# A nanobody against kinetoplastid ribosomal protein S12

A glutamate on a strand of the target sat at the centre of this site, where all three CDR loops of the starting nanobody met. Around it lay other acidic side chains, some hydrophobic surface and a helix bearing lysines. The target was 40S ribosomal protein S12 from Kinetoplastea. Every structure and binding outcome here was predicted by computer, and none was measured.

The target sequence: MAEETPVVVAPVVVVDETPENVQDALRIVLRKSLEVNGLIRGLSEVARSLDRRVAHLCVLAEDCDDPSYKKLITALCKQNNIDLVEVPEKAILAQWAGLQKFDAAGNAKKTFKCSSVAIRDFGERTKALDLLLQNLQ

The starting nanobody: EVQLVESGGGLVQPGGSLRLSCVGSGRSFSSYNMGWYRQAPGQEPEFLARINNRNLAFYADSVKGRFTISRDLAKSTVYLQMDYLKPEDTAVYYCNARDRLTGEEAWGQGTQVTVSS

Here is the predicted structure of the unmutated complex.
Amino acid sequence: MAEETPVVVAPVVVVDETPENVQDALRIVLRKSLEVNGLIRGLSEVARSLDRRVAHLCVLAEDCDDPSYKKLITALCKQNNIDLVEVPEKAILAQWAGLQKFDAAGNAKKTFKCSSVAIRDFGERTKALDLLLQNLQ
Amino acid sequence: EVQLVESGGGLVQPGGSLRLSCVGSGRSFSSYNMGWYRQAPGQEPEFLARINNRNLAFYADSVKGRFTISRDLAKSTVYLQMDYLKPEDTAVYYCNARDRLTGEEAWGQGTQVTVSS
Repeated sequence: MAEETPVVVAPVVVVDETPENVQDALRIVLRKSLEVNGLIRGLSEVARSLDRRVAHLCVLAEDCDDPSYKKLITALCKQNNIDLVEVPEKAILAQWAGLQKFDAAGNAKKTFKCSSVAIRDFGERTKALDLLLQNLQ
Repeated sequence: EVQLVESGGGLVQPGGSLRLSCVGSGRSFSSYNMGWYRQAPGQEPEFLARINNRNLAFYADSVKGRFTISRDLAKSTVYLQMDYLKPEDTAVYYCNARDRLTGEEAWGQGTQVTVSS
């Protein structure tokens, strides 16, 4: 019964998803952070959150077009002991960060660019978060 | 400047396995994120897998569960283990290095993988 949510009168039992791999773990972690408004988006906002040590994790796209920004984010994470996770593409990061709009058929209608995000609140502790943090060490 | 050399390609029957290797020279491996791509004749290059300098691996949906990327920093080598190969996997496979700070890329010359009975 671990994978099913039973019907209960008072508490709602939420099934903790088992990630298929580290990529899936990161996707789930970002979604959980977004659900509690814990995800910082925007180039300047991310940099400030790292500088002020508000963020616990930063995610940066490898294909970011701005080398100066990549250097800044990398340096801020190192300076403040914030874990930095790199993902291959801005488009994937934008999708996972909730910057993609969909039409009625479920097809992507518009995806905004997203070079980085920072997490100030992970939300729930999940199997996905545990897997991600283990691989960052 | 980094130079990349792929090896391990060849002819294999459907359902078989191959392990590709990519050796880098003239560089600090920790400065780069590494990846594997493939290209069939007349098609655009297809992303397969990337591994960053912290060993986080990312896969395209088309190969997830069948391909595994890994690396050995001491040997400046990245690997692609390919299992359950299909005729659709036939392509030239390329190793890629992307500088983490500048975004500059280097590509290997490619290794042919042919999946045919």

That glutamate was the target's Glu86, contacted by the binder's Asn33, Asn52, Phe58 and Arg100. Numbering runs sequentially along each chain, without an antibody scheme. Each variant was compared with its parent, the best design up to that point.

## The CDR2 ring and the CDR3 loop

We began with tyrosine in place of Phe58 and isoleucine in place of Thr102, and the variant ranked far lower. No reliable pose emerged. Phe58 had rested against the target's Gln23, Glu86, Val87 and Pro88, while Thr102 only grazed its Pro67. The added hydroxyl may have been hard to accommodate, though the mutations were not tested separately.

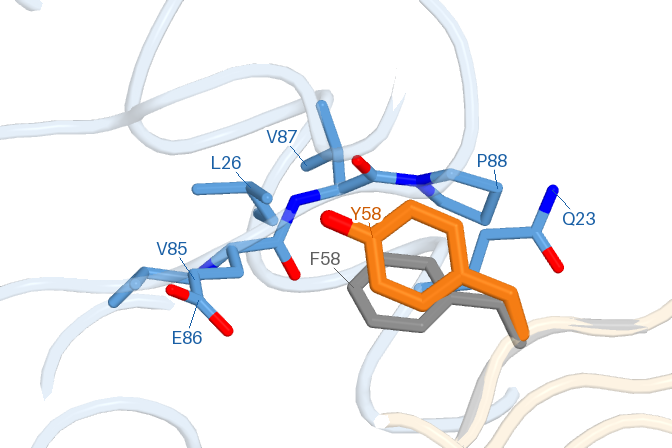
Tyrosine in place of Phe58, overlaid on the parent's pose near target Gln23, Val87 and Pro88, with the old side chain gray, the new one orange and the target's residues blue. Dashes in these pictures mark polar contacts in a single prediction; a bond that most other predictions lack is treated as absent in the text.

Valine in place of Phe58, with serine in place of Arg98, was predicted to be strongly deleterious. The model could not place this binder with confidence. Valine covers less surface than a ring, and serine cannot reproduce the arginine's salt bridge to the target's Glu62.

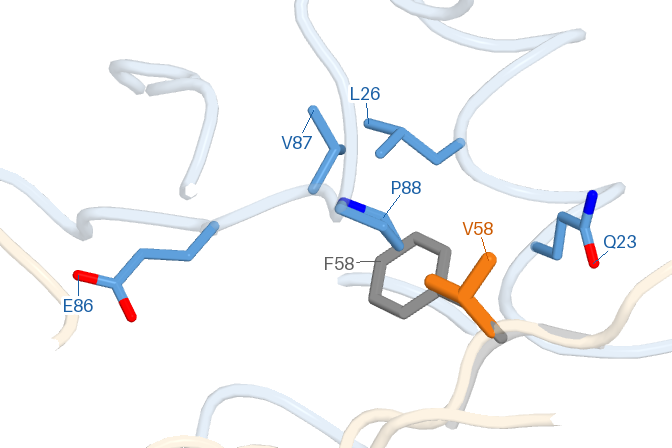
Valine in place of Phe58, overlaid on the parent's pose near target Gln23, Val87 and Pro88.

With glutamate in place of Ala57 and methionine in place of Leu101, the modelled interface deteriorated sharply, leaving no dependable pose. Ala57 had brushed the target's Gln23, and Leu101 had leaned on its Lys71 and Thr74. An extra negative charge might suit this acidic site poorly.

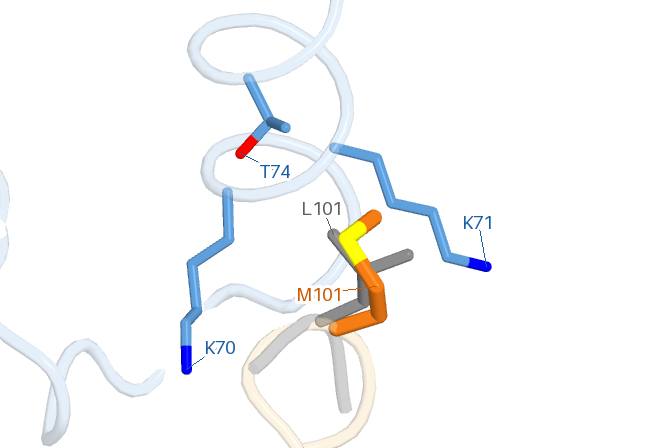
Methionine in place of Leu101, overlaid on the parent's pose near target Lys70, Lys71 and Thr74.

Methionine in place of Asp99 and arginine in place of Gly103 made a much poorer predicted binder. Its placement was uncertain. Both original residues had been near the target's Lys70, so the added positive charge may have been unwelcome, or the loop may have needed glycine's flexibility.

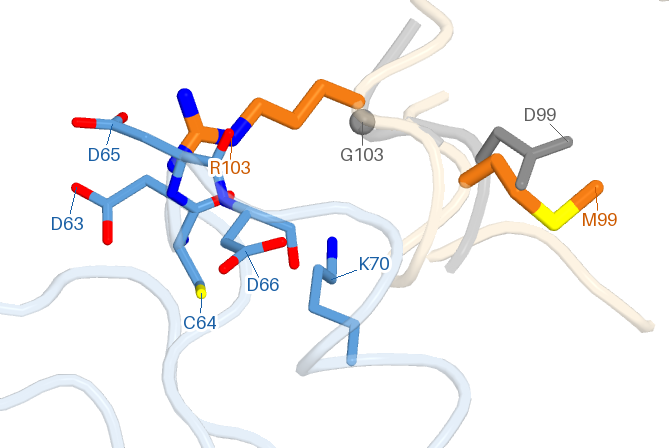
Methionine in place of Asp99 and arginine in place of Gly103, overlaid on the parent's pose near target Asp63, Asp66 and Lys70.

## CDR2 and the target's terminal helices

Next came isoleucine in place of Leu56 and aspartate in place of Leu101, and the modelled interface improved. Isoleucine kept the packing against the target's Val22 and Asn135, whereas aspartate made no lasting contact. The binder's Phe47 now reached target Pro88, and its Arg54 hydrogen-bonded to the backbone of target Leu84, although Arg100 lost its salt bridge to Glu86. The gain may have come from a subtle reseating of the binder. This variant became the parent.

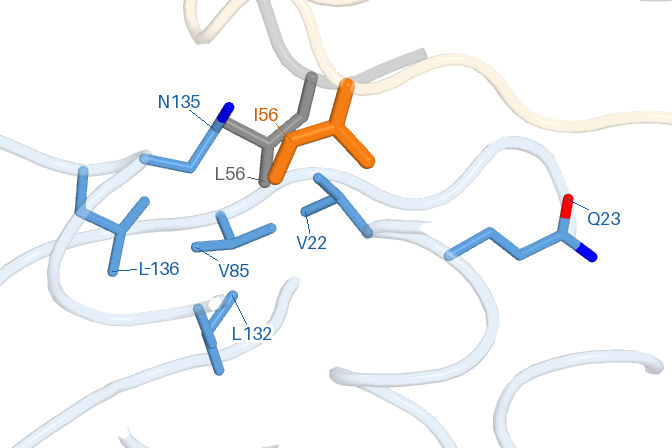
Isoleucine in place of Leu56, near target Val22, Asn135 and Leu136.

Threonine in place of Ile56 and serine in place of Phe58 were predicted to impair binding severely. No convincing complex formed in the model. In this parent, Phe58 also touched the target's Leu26 and Trp96, and two small polar side chains probably left much of the hydrophobic surface uncovered.

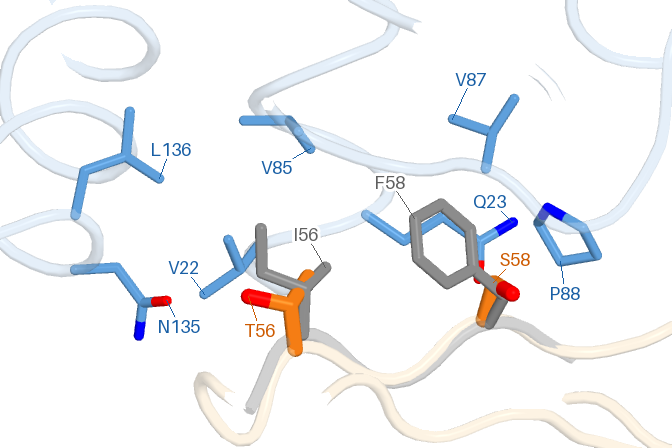
Threonine in place of Ile56 and serine in place of Phe58, overlaid on the parent's pose near target Val22, Val87 and Pro88.

A variant with lysine in place of Arg54 and tryptophan in place of Phe58 ranked lower. Tryptophan kept the ring's partners, but lysine lost the salt bridge to target Asp83 and the hydrogen bonds to the backbone of Leu84 and Leu136. The binder's Asn33 and Asn52 also released the target's Glu86. New bonds from Tyr37 and Arg98 to target Glu89 apparently did not compensate.

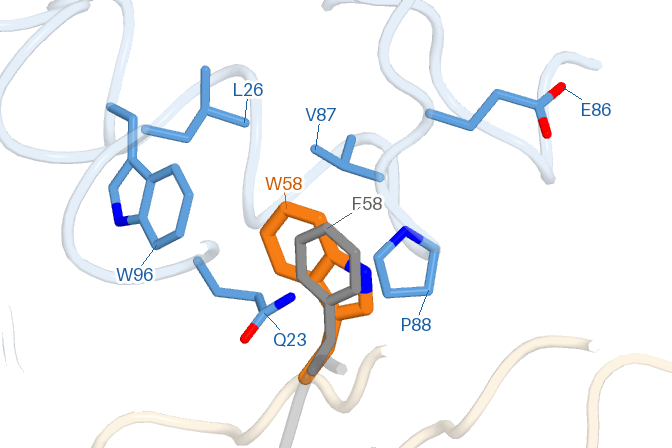
Tryptophan in place of Phe58, near target Leu26, Pro88 and Trp96.

## Around the central glutamate

Aspartate in place of Asn53, together with phenylalanine in place of Arg98, gave a far poorer predicted binder. The pose was unresolved. Asn53 had only skimmed the target's Glu86, and Arg98 its Glu62 and Lys70, but both mutations made the binder more negative beside these glutamates, which could explain the result.

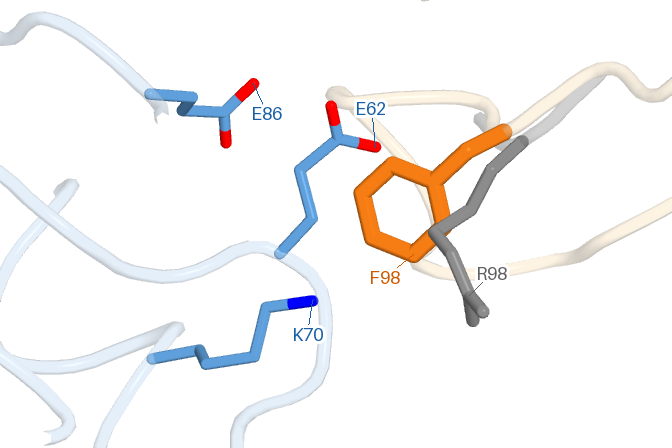
Phenylalanine in place of Arg98, overlaid on the parent's pose near target Glu62, Lys70 and Glu86.

Leucine in place of Ile56 and glutamate in place of Arg100 were predicted to be highly deleterious, and yielded no trustworthy pose. Leucine had already packed against the target's Val22 in the starting design. Suspicion therefore fell mainly on the charge reversal, at a position that had lain against the target's Glu86.

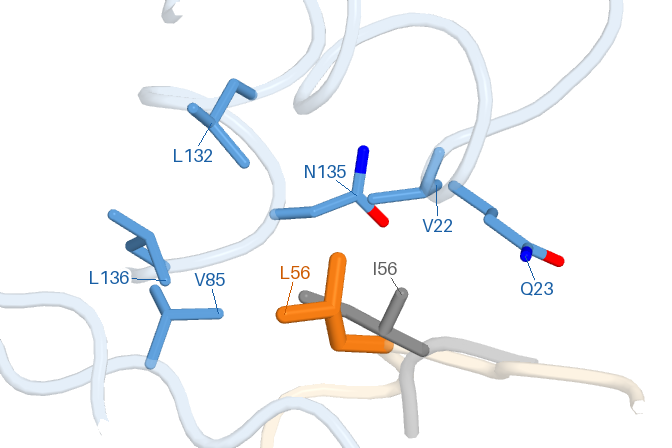
Leucine in place of Ile56, near target Val22, Asn135 and Leu136.

Threonine in place of both Ser28 and Asn53 was predicted to be beneficial. Neither threonine held a steady contact with the target. The binder's Ile56 gained packing on target Gln23, while Phe58 left target Leu26 and Tyr59 lost its backbone hydrogen bond to Gln23. These contacts did not explain the improvement. Both mutations were carried forward.

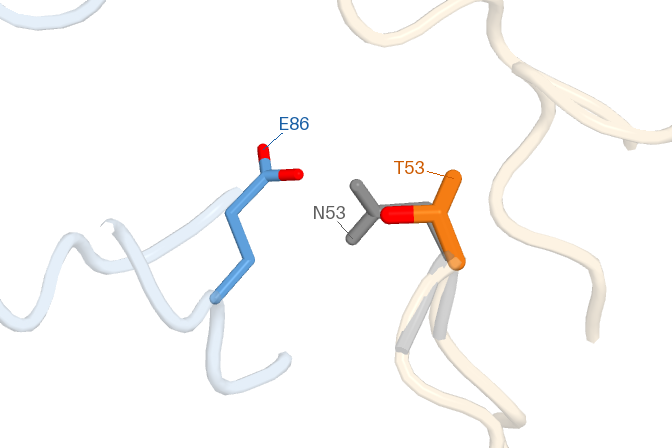
Threonine in place of Asn53, near target Glu86.

With threonine in place of Asn52 and leucine in place of Asp101, the variant ranked much lower. The model found no secure placement. Asn52 had hydrogen-bonded to the backbone of the target's Glu86, which the shorter threonine might not reach, and Asp101 had only lightly touched its Thr74.

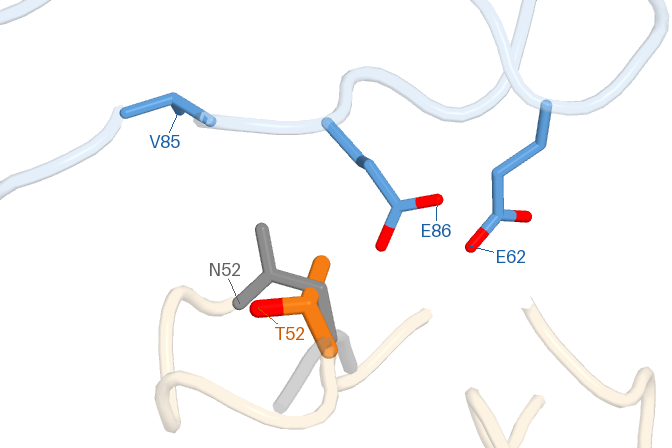
Threonine in place of Asn52, near target Glu62, Val85 and Glu86.

## The CDR2 tip and its neighbours

Lysine in place of Arg54, this time with tyrosine in place of Asp101, was predicted to impair binding. The lysine stayed against the target's Asn135 and Leu136 but lost the Asp83 salt bridge and the hydrogen bonds to the Leu84 and Leu136 backbone. Its single amine probably could not span the partners that arginine's broad guanidinium had. Tyrosine packed on target Thr74 and Arg100 regained its bridge to Glu86, while Ile56 slipped off Asn135.

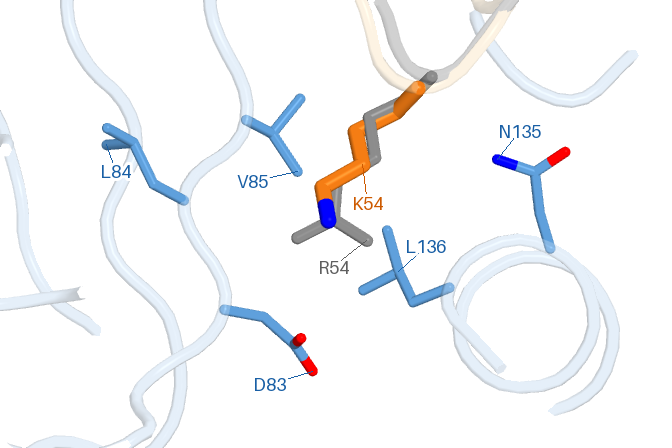
Lysine in place of Arg54, near target Asp83, Leu84 and Leu136.

The modelled interface deteriorated greatly with tyrosine in place of both Arg54 and Ile56. No pose was well supported. The arginine's charge was gone, and two bulky rings may have crowded the space by the target's Val22, Asn135 and Leu136.

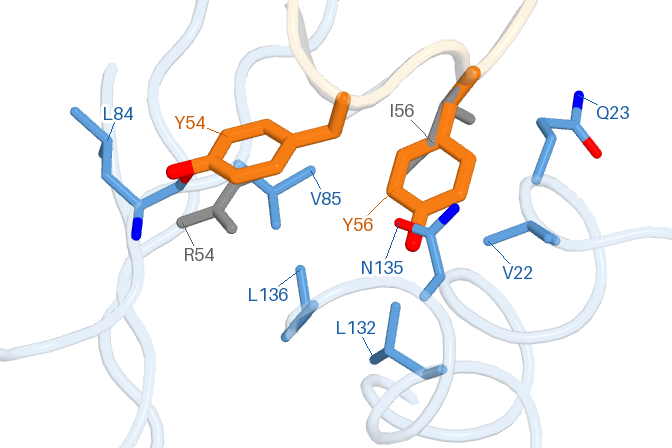
Tyrosines in place of Arg54 and Ile56, overlaid on the parent's pose near target Val22, Asn135 and Leu136.

Proline in place of Ala57 and threonine in place of Asp99 made a better predicted binder. Proline still only grazed the target's Gln23, but the backbone of Thr99 formed a hydrogen bond to its Lys70, and the pose shifted. The framework's Tyr37 bonded to target Glu89 and Phe47 packed on target Ile92. Arg50 took over from Asn52 at the Glu86 backbone, and Arg54 let go of Asp83 and Leu84. Proline may have stiffened CDR2, though neither mutation could be credited alone. This became the new parent.

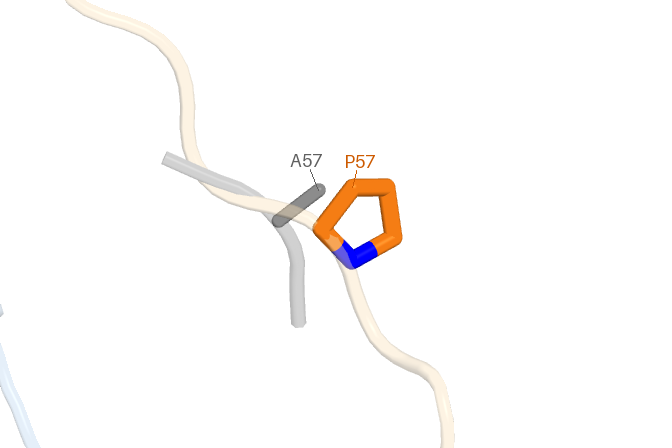
Proline in place of Ala57, with no target residue close enough to be drawn.

## The acidic patch and the surface beside it

Lysine in place of Arg100 and leucine in place of Asp101 ranked far lower. The complex could not be modelled reliably. Arg100 had lain along the target's Thr74 and Leu84 while forming a salt bridge to Glu86, and Asp101 had rested on Thr74. Keeping the positive charge was not enough in this pairing.

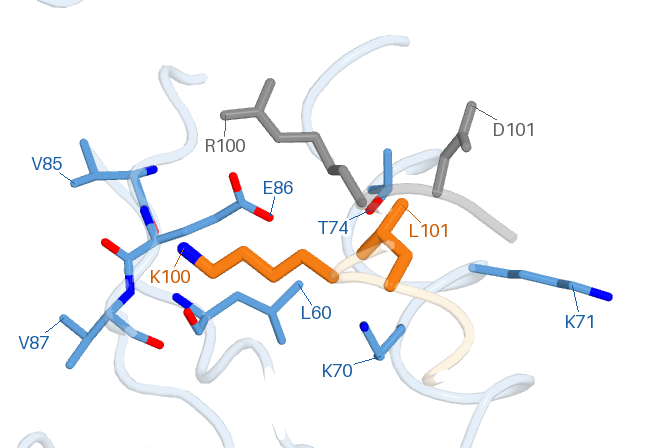
Lysine in place of Arg100 and leucine in place of Asp101, overlaid on the parent's pose near target Thr74 and Glu86.

Tyrosine in place of Phe58 with proline in place of Tyr59 was predicted to be very deleterious, and the pose was doubtful. Phe58 had been nestled among the target's Gln23, Val87, Pro88, Ile92 and Trp96, where a hydroxyl might lack a partner. Proline has no amide hydrogen, so it may also have broken Tyr59's backbone bond to Gln23, which was present again in this parent.

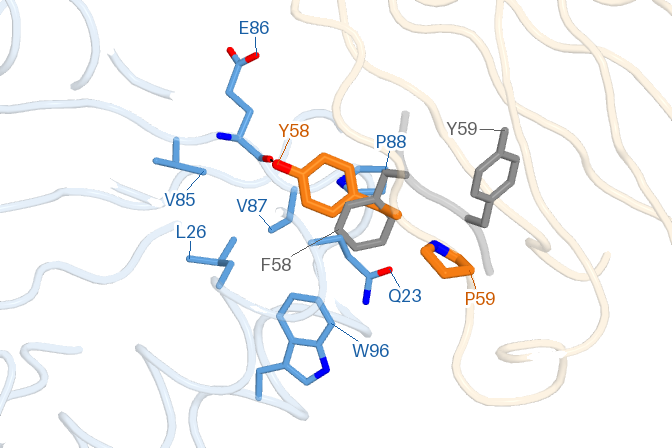
Tyrosine in place of Phe58 and proline in place of Tyr59, near target Gln23, Pro88 and Trp96.

Serine in place of Arg50 and lysine in place of Arg54 were predicted to impair binding greatly. Serine still touched the target's Pro88 but lost the salt bridge to Glu62 and the bond to the Glu86 backbone, which Asn52 resumed. Position 54 traded packing on target Gln137 for Leu136, and Phe58 moved from target Ile92 toward Leu26. The loss of Arg50 seemed the likelier cause.

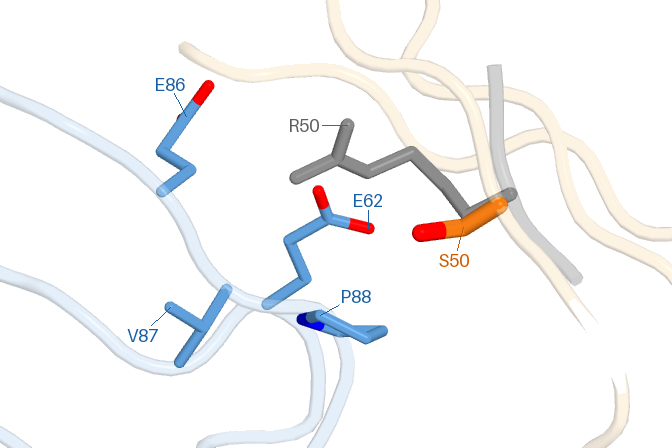
Serine in place of Arg50, near target Glu62, Glu86 and Pro88.

With histidine in place of Phe58 and glutamine in place of Asp101, the variant ranked much lower. It had no credible pose. Asp101 had touched only the target's Thr74, whereas Phe58 had filled the hollow by its Val87, Ile92 and Trp96, which a smaller, polar ring would probably suit less well.

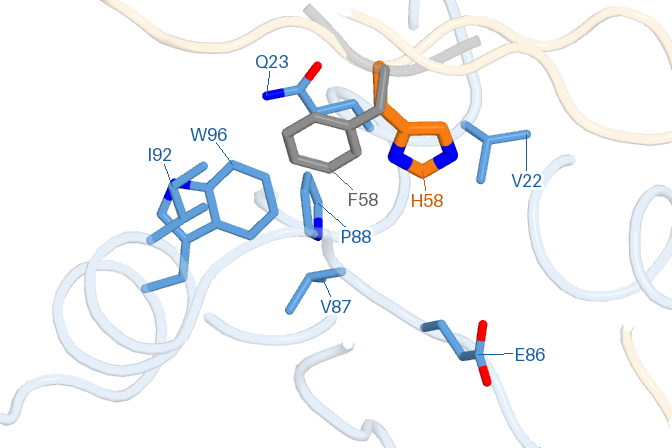
Histidine in place of Phe58, near target Val87, Ile92 and Trp96.

## The interface as a whole

The best design carried Thr28, Thr53, Ile56, Pro57, Thr99 and Asp101. It ranked far higher than the start, and its interface was predicted with confidence.

Its sequence: EVQLVESGGGLVQPGGSLRLSCVGSGRTFSSYNMGWYRQAPGQEPEFLARINTRNIPFYADSVKGRFTISRDLAKSTVYLQMDYLKPEDTAVYYCNARTRDTGEEAWGQGTQVTVSS

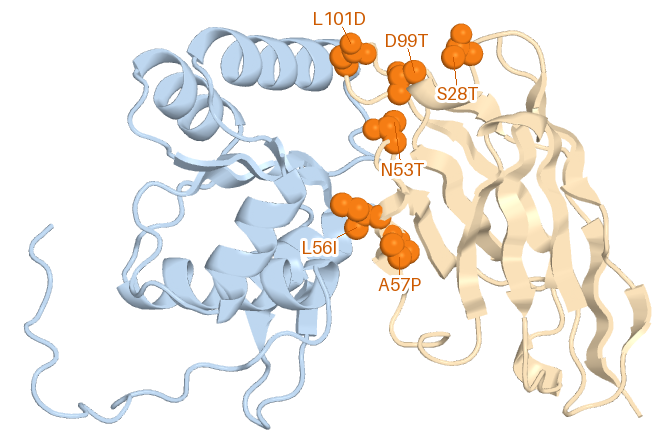
The final complex, with the target pale blue, the binder pale orange and the side chains that differ from the start as orange spheres.

Although the mutations always came in pairs, the predictions favored a consistent picture. The target's Glu62 and Glu86 were best met by the binder's arginines at 50, 98 and 100, with Asn33 supplying hydrogen bonds. The hydrophobic surface around target Val87, Pro88, Ile92 and Trp96 favored phenylalanine at 58, supported by the framework's Phe47, and target Val22 suited an aliphatic residue such as Ile56.

At the edges, the favored design used the backbones of Tyr59 and Thr99 to bond to target Gln23 and Lys70, Tyr37 to meet target Glu89, and Lys64 to pair with target Glu20. Arginine remained preferred at 54, even after its salt bridge had gone. The predictions argued against small or polar side chains at 58, against replacing the arginines even with lysine, and against adding negative charge beside the target's central glutamates.